Q: The target is a flavin reductase family protein from Eubacteriales.

Target sequence: MFKEINPTEIKDNVFKLISEEWMLISAGDQNKYNMMTASWGFMGEIWGKKCAVAVIRPQRYTLEFVNSHDYFALSFYGSRKDIHRICGSKSGRDVDKTAETGLIPIFDCGTVYFEQARLVIICRKLYVQRLEENCFIDKSCLNWYNDKDYHYMFIGEIEKVLVKDDQ

Starting binder sequence: GLTKAQEFAVEQSERELEEFEGSPEELEFAVNRVMLVFWNAADEDTDSDALDEFMEELLEMLESGASAQEVLDAVRRFAARQRQ

Folding the sequences together gives this model.
Amino acid sequence: MFKEINPTEIKDNVFKLISEEWMLISAGDQNKYNMMTASWGFMGEIWGKKCAVAVIRPQRYTLEFVNSHDYFALSFYGSRKDIHRICGSKSGRDVDKTAETGLIPIFDCGTVYFEQARLVIICRKLYVQRLEENCFIDKSCLNWYNDKDYHYMFIGEIEKVLVKDDQ
Amino acid sequence: GLTKAQEFAVEQSERELEEFEGSPEELEFAVNRVMLVFWNAADEDTDSDALDEFMEELLEMLESGASAQEVLDAVRRFAARQRQ
């Protein structure tokens, strides 16, 4: 089903991948897990490691799961905007998002992703920092925040990249 | 009413769509960006059912080949409903 590739073998344009295809951020284990749609993030290198960055607002249920686990996953579903309509507008506190989307969870590497993904990036957390108001140089970026709900920025080392085999 | 972030999303969407002269493919990307800005403006006070209905409307418009003006009108209707 999935085969493992090196991070440098990812062929996708990162801007199209994140800002046009969108992703799920997921974390948790067999006891409990959650996921949310994300359309902001980064991929790059720092500290000599291939990394991905997830940003999560303080009110998102998924933050609880990313905070309490050593790993999180970023996963991509092609044109499946129906998944993102549910996972981007509803809280897992209120709705069983797995049931509503039909996503099938796979528990691997201390985190969770879903069988329907075409690309999965499994990250080990290295660093977290909440964005701070006084660090915004271009103040127009503050227009995205209502009540100081600045994102937590999680930098994770990419430990596994999975792609759909022959699909 | 619309929040500060939601008003910003309306402004970004209007800038993208007003006087649009791109191809159908370019319009598809523009509509995806509209969905993105409203998704990113959502917070704990956002009416999630209303946002879900709006996103569904935008997806149907993409599938049906709607014009930039039709999408802009949908954005404005959504904003008007939220301002009430």

A: Every structure and binding effect discussed here is computed, not measured.

Q: How would you describe the impact on binding of tyrosine in place of the binder's Phe8 and glutamine in place of Asn40?

A: Positive, by prediction, so this design becomes the template for further substitutions. Tyr8 keeps phenylalanine's contacts with target Asn143 and Trp144. Position 40 lets go of target Ser39 and Trp40, but its backbone now hydrogen-bonds to Arg60 as well as Arg57. Neither substitution can take sole credit.

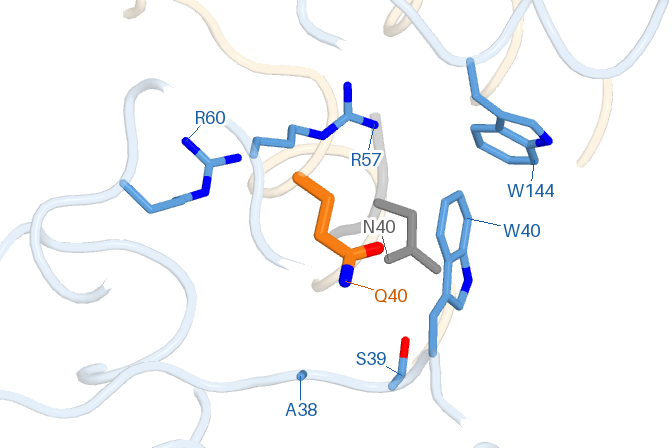
Glutamine (orange) in place of Asn40 (gray), with target Ser39, Trp40, Arg57 and Arg60 (blue). Dashes in these pictures mark polar contacts in a single prediction; some don't hold up in repeat predictions, and the text doesn't count them.

Q: Does binding get worse or better with glutamate in place of Ala9?

A: Far worse, the prediction says. Ala9 grazes target Trp144, and a longer, charged side chain may not suit that spot, but no reliable bound structure emerges.

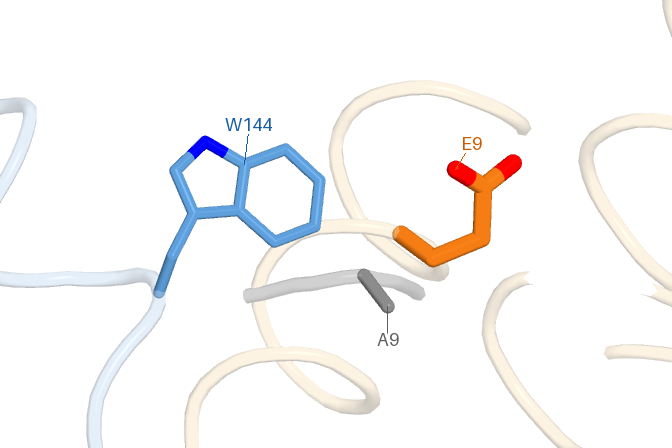
Glutamate in place of Ala9, overlaid on the template's pose beside target Trp144.

Q: Does aspartate in place of Met55 make this a weaker binder?

A: Not weaker; predicted stronger, in fact, and the template takes it. Methionine only brushes target Ser89, whereas aspartate forms a salt bridge with target Arg85, a plausible source of the gain.

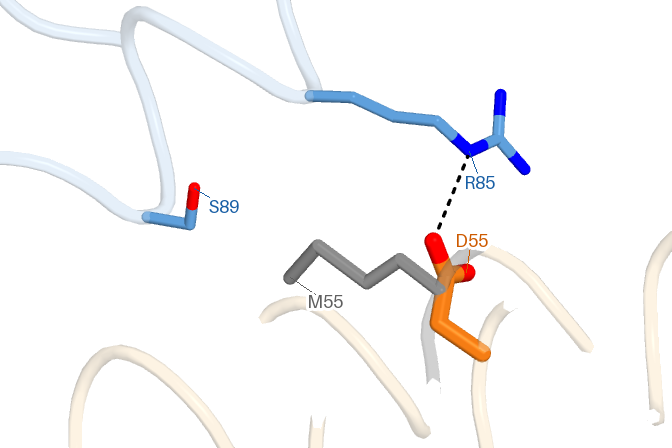
Aspartate in place of Met55, with target Arg85 and Ser89.

Q: What follows from alanine in place of Tyr8 and valine in place of Phe29?

A: Decline, as modelled. Position 8 still meets target Asn143 and Trp144, and position 29 target Glu20, but the smaller side chains probably cover less surface.

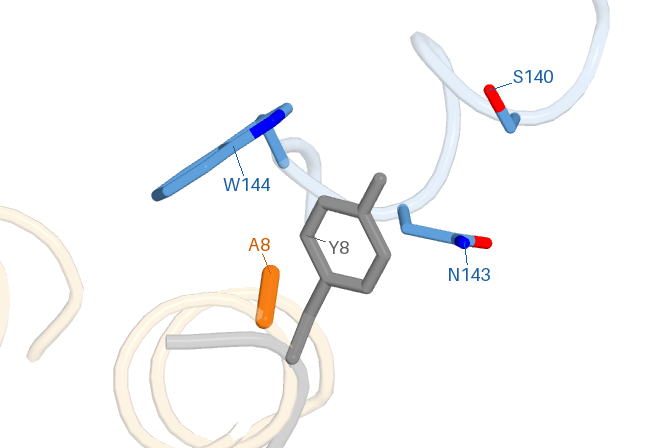
Alanine in place of Tyr8, with target Asn143 and Trp144.

Q: Isoleucine in place of Phe29 and phenylalanine in place of Asn32: gain, loss, or wash?

A: A large predicted gain, and both enter the template. Ile29 stays against target Glu20. Position 32 keeps target Trp22 and trades a hydrogen bond to Arg85 for packing against Lys81; an aromatic ring may suit the indole and lysine's hydrocarbon stem. Binder Arg33 gains a hydrogen bond to the backbone of target Ser19, though binder Asp55 loses its salt bridge.

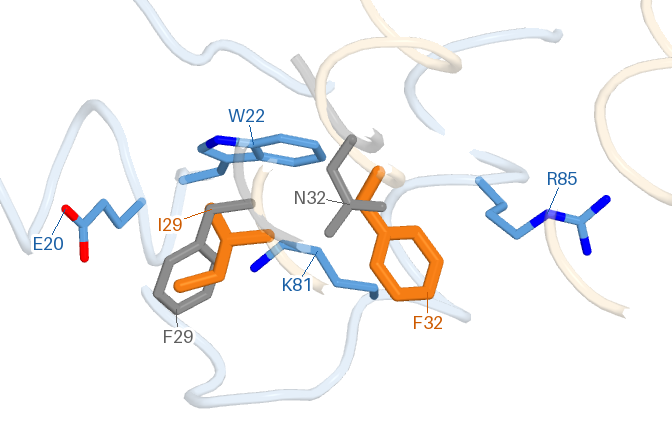
Phenylalanine in place of Asn32 and isoleucine in place of Phe29, with target Glu20, Trp22, Lys81 and Arg85.

Q: Briefly: tryptophan in place of Leu36, tyrosine in place of Leu59, and binding?

A: The pair is predicted to impair it greatly. Trp36 keeps leucine's target partners, Trp22, Thr37 and Gly88, adding Ala38 and a hydrogen bond to Ser39. Position 59 stays on target Arg85. Yet hydrogen bonds to target Ser19 and Arg60 disappear, perhaps because the added bulk shifts the binder.

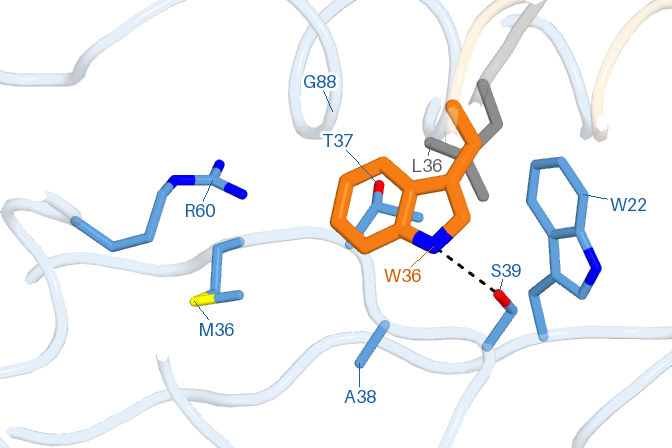
Tryptophan in place of Leu36, with target Trp22, Thr37, Ser39 and Gly88.

Q: What is the impact of methionine in place of Arg33 with tyrosine in place of Leu59?

A: Strongly negative, by prediction. Methionine cannot supply arginine's hydrogen bond to target Ser19, but the complex is too uncertain to show what either new residue does.

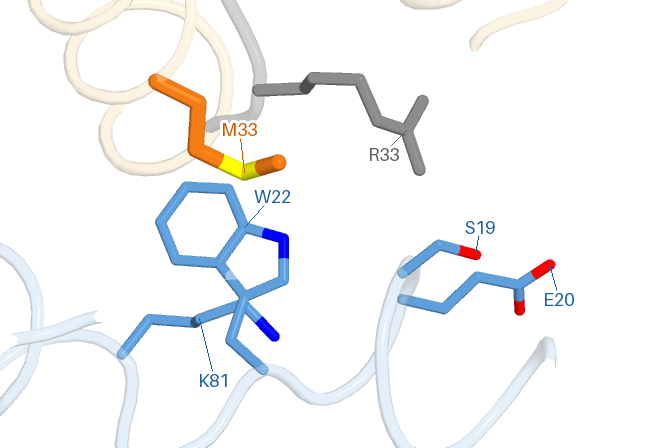
Methionine in place of Arg33, with target Ser19, Glu20 and Trp22.

Q: Is binding worse or better with serine in place of Thr3 and threonine in place of Tyr8?

A: Neither, as modelled, so the template stands. Ser3 keeps the hydrogen bond to target Asn146 but not the packing. Thr8 still lies against target Asn143 and Trp144, and a new hydrogen bond to the Asn143 backbone may offset its smaller size.

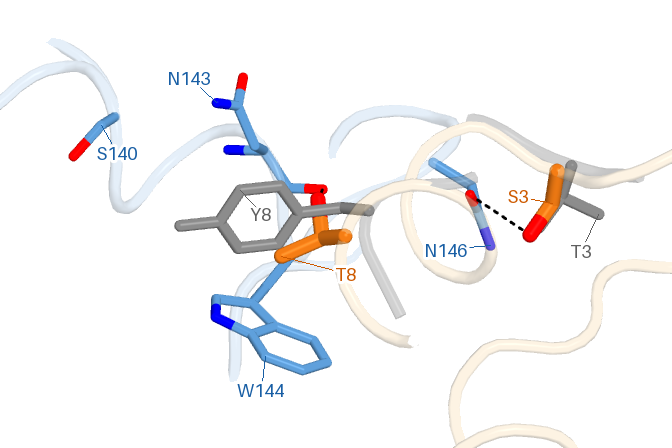
Threonine in place of Tyr8 and serine in place of Thr3, with target Asn143, Trp144 and Asn146.

Q: Do phenylalanine in place of Ala5 and asparagine in place of Leu36 weaken the binder?

A: Yes, it is predicted to be much weaker, with no dependable placement. A ring may crowd alanine's spot against target Trp144, and a polar amide may poorly replace leucine against target Trp22.

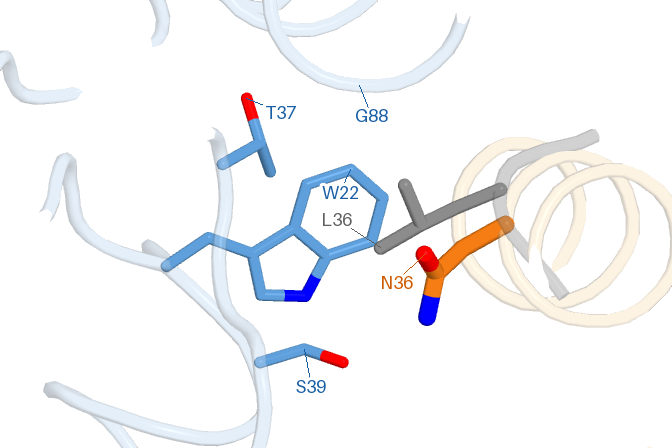
Asparagine in place of Leu36, overlaid on the template's pose with target Trp22, Thr37 and Gly88.

Q: Sum up glutamine in place of Ala5 with aspartate in place of Phe32.

A: A steep predicted decline. Position 5 loses target Trp144 and its backbone hydrogen bond to Asn146, merely skimming Arg57 and Asp149. Binder Thr3 and Lys4 lose their bonds to Asn146 too. Asp32 still meets target Trp22 and Lys81, but sets a charge where a nonpolar ring sat.

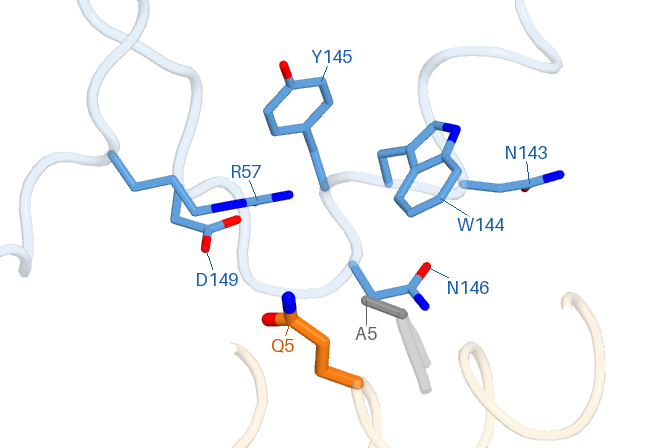
Glutamine in place of Ala5, with target Arg57, Trp144, Asn146 and Asp149.

Q: Methionine in place of both Ala9 and Gln40: gain, loss, or wash?

A: A large computed loss. Met9 engages target Trp144 more than alanine does, but Met40 loses the backbone hydrogen bond to target Arg60 and hardly reaches that residue or Gly88. The new packing apparently cannot compensate.

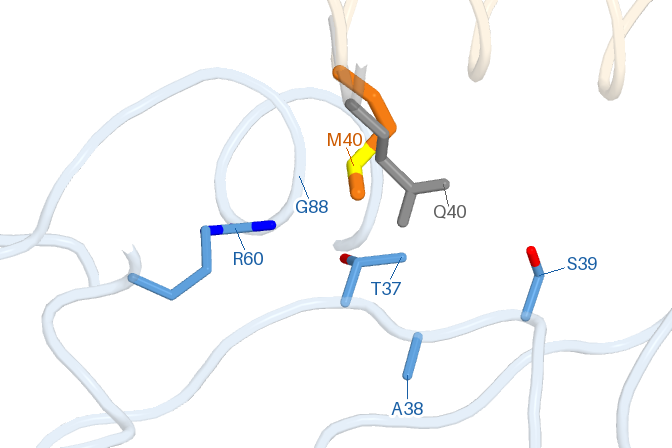
Methionine in place of Gln40, with target Thr37, Arg60 and Gly88.

Q: Briefly: isoleucine in place of Phe32 and tyrosine in place of Leu59?

A: They sharply impair predicted binding. Both positions keep their target partners, Trp22 and Lys81 for 32 and Arg85 for 59, while binder Arg33 loses its hydrogen bond. Tyr59 recurs in poor designs, but never alone, so its role is uncertain.

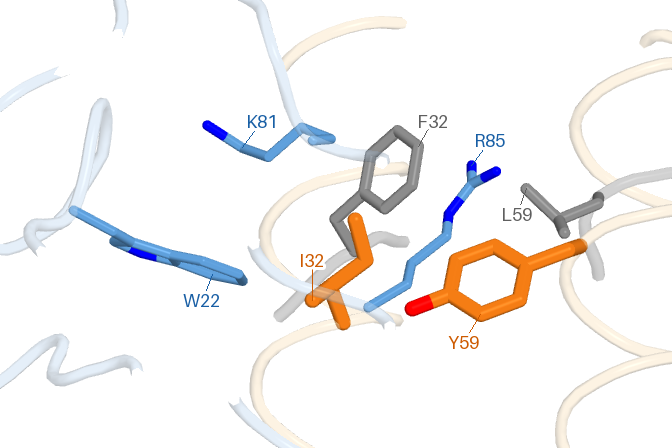
Isoleucine in place of Phe32 and tyrosine in place of Leu59, with target Trp22, Lys81 and Arg85.

Q: How would you describe the impact of valine in place of Ala5 and glutamine in place of Leu59?

A: Very negative, as computed. Val5 adds packing against target Tyr145 and Asn146, and Gln59 a hydrogen bond to target Arg85. However, binder Thr3 and Ala41 lose their hydrogen bonds to Asn146, suggesting that even valine may crowd this corner.

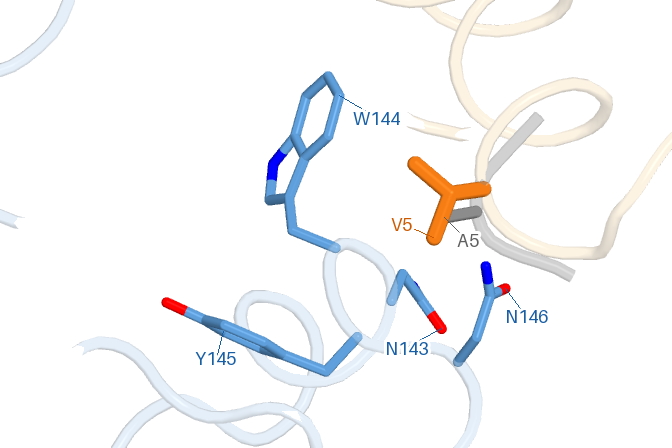
Valine in place of Ala5, with target Trp144, Tyr145 and Asn146.

Q: Worse or better with histidine in place of Val37?

A: Worse, by prediction. Either side chain rests on target Trp144, so the contacts do not explain the difference.

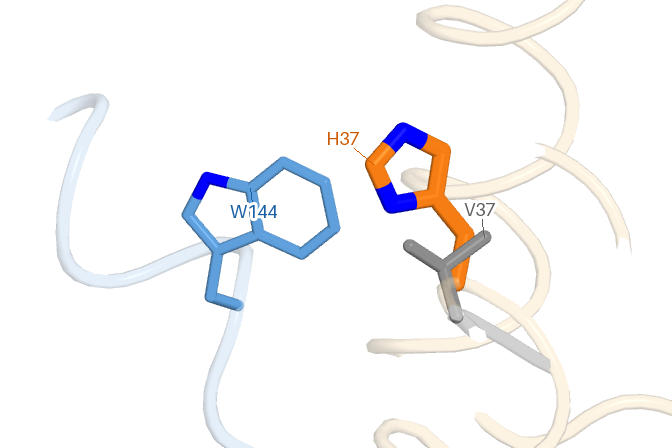
Histidine in place of Val37, with target Trp144.

Q: Is the binder weaker with proline in place of Arg33 and glutamate in place of Asp55?

A: Yes, it is expected to be far weaker. Pro33 touches target Trp22 instead of bonding to Ser19, and may distort its helix, where binder Gln40 loses its bond to target Arg60. Glu55, like the template's aspartate, scarcely reaches target Arg85.

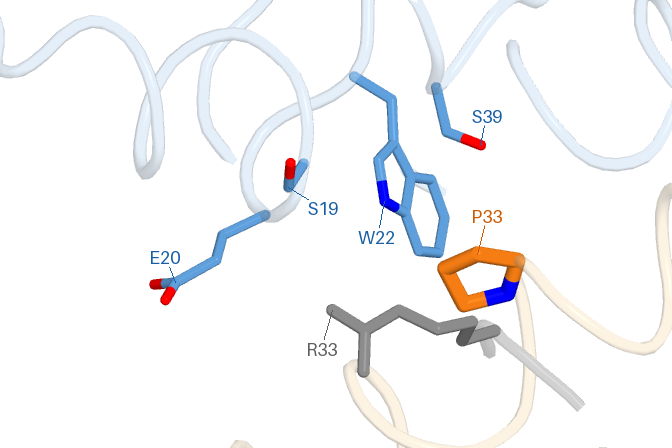
Proline in place of Arg33, with target Ser19 and Trp22.

Q: A verdict on histidine in place of Val37 together with leucine in place of Phe38?

A: Improvement, as predicted, and both join the template. His37 stays on target Trp144, and binder Ala5 gains contact with target Tyr145. Since histidine alone fares worse, Leu38 makes the difference here. Neither residue at 38 holds a lasting target contact, so it may act through the binder's own packing.

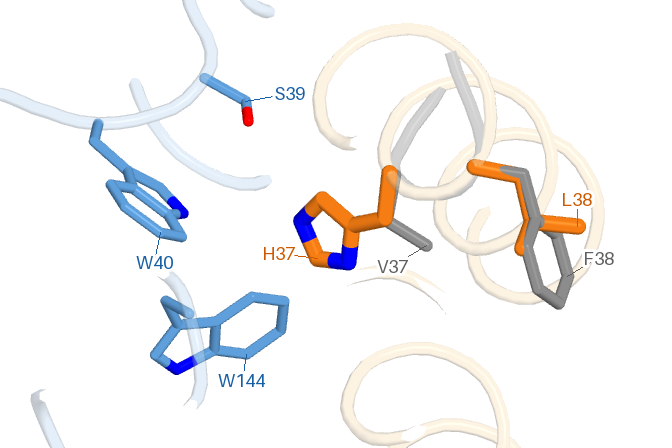
Histidine in place of Val37 and leucine in place of Phe38, with target Ser39, Trp40 and Trp144.

Q: Serine in place of both Ala9 and Arg33: gain, loss, or wash?

A: A predicted wash, leaving the template unchanged. Ser9 settles against target Trp144, while Ser33 gives up the bond to target Ser19. Binder Asp55 regains its salt bridge with target Arg85, so gains and losses may cancel.

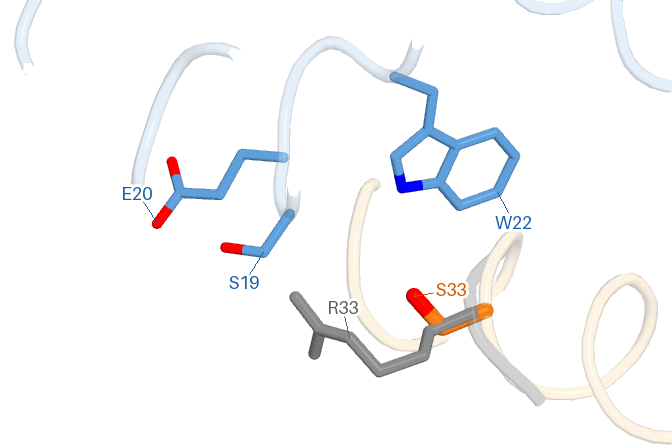
Serine in place of Arg33, with target Ser19, Glu20 and Trp22.

Q: Briefly: leucine in place of Ala9 and tyrosine in place of Phe32?

A: They impair modelled binding. Leu9 still only grazes target Trp144, and Tyr32 keeps target Trp22 and Lys81 but loses phenylalanine's contact with Arg85. Either could be responsible.

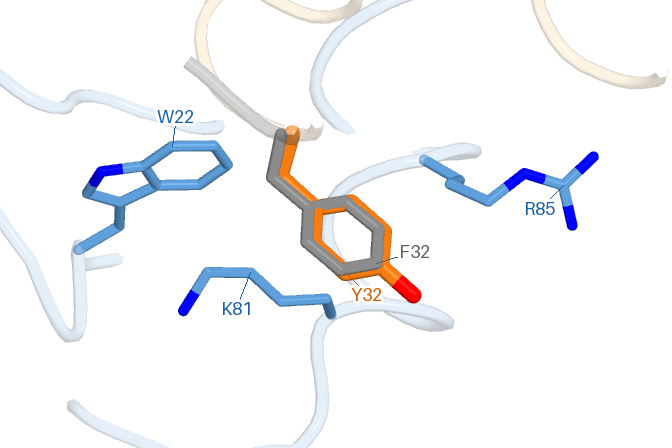
Tyrosine in place of Phe32, with target Trp22, Lys81 and Arg85.

Q: Which design ranks highest overall?

A: The template carrying Tyr8, Ile29, Phe32, His37, Leu38, Gln40 and Asp55, predicted to bind far better than the start.

Its sequence: GLTKAQEYAVEQSERELEEFEGSPEELEIAVFRVMLHLWQAADEDTDSDALDEFDEELLEMLESGASAQEVLDAVRRFAARQRQ

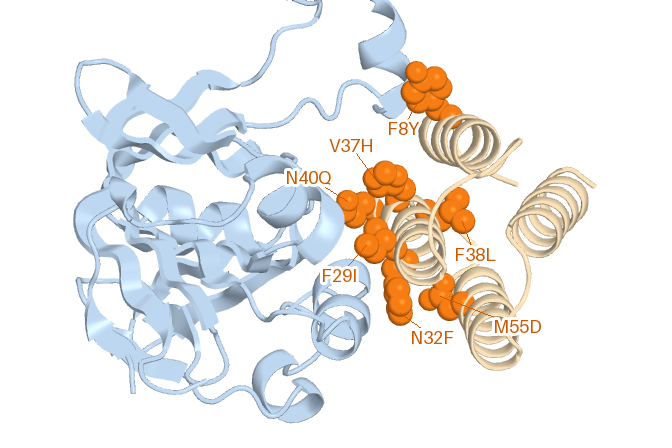
The whole complex, with the target pale blue, the binder pale orange and side chains that differ from the start as orange spheres.

Q: What does this target want from a binder?

A: Around target Trp144 and Asn146, the predictions favor a small alanine at binder position 5, a hydrogen-bonding hydroxyl at 3, tyrosine or threonine at 8, and alanine or serine at 9. Against target Trp22 they favor nonpolar Phe32 and Leu36, with Ile29 nearby on target Glu20. Binder Gln40 supplies hydrogen bonds to target Thr37 and Arg60, and Leu59 rests on target Arg85. Binder Asp55 is favored although its salt bridge comes and goes, His37 only alongside Leu38, and Arg33's hydrogen bond appears dispensable.

They disfavor glutamate at 9 and, less certainly because these come in paired substitutions, larger residues at 5 or 9, proline at 33, and the replacements seen for Phe32, Leu36, Gln40 and Leu59. Extra contacts often fail to improve predicted binding when hydrogen bonds elsewhere are lost.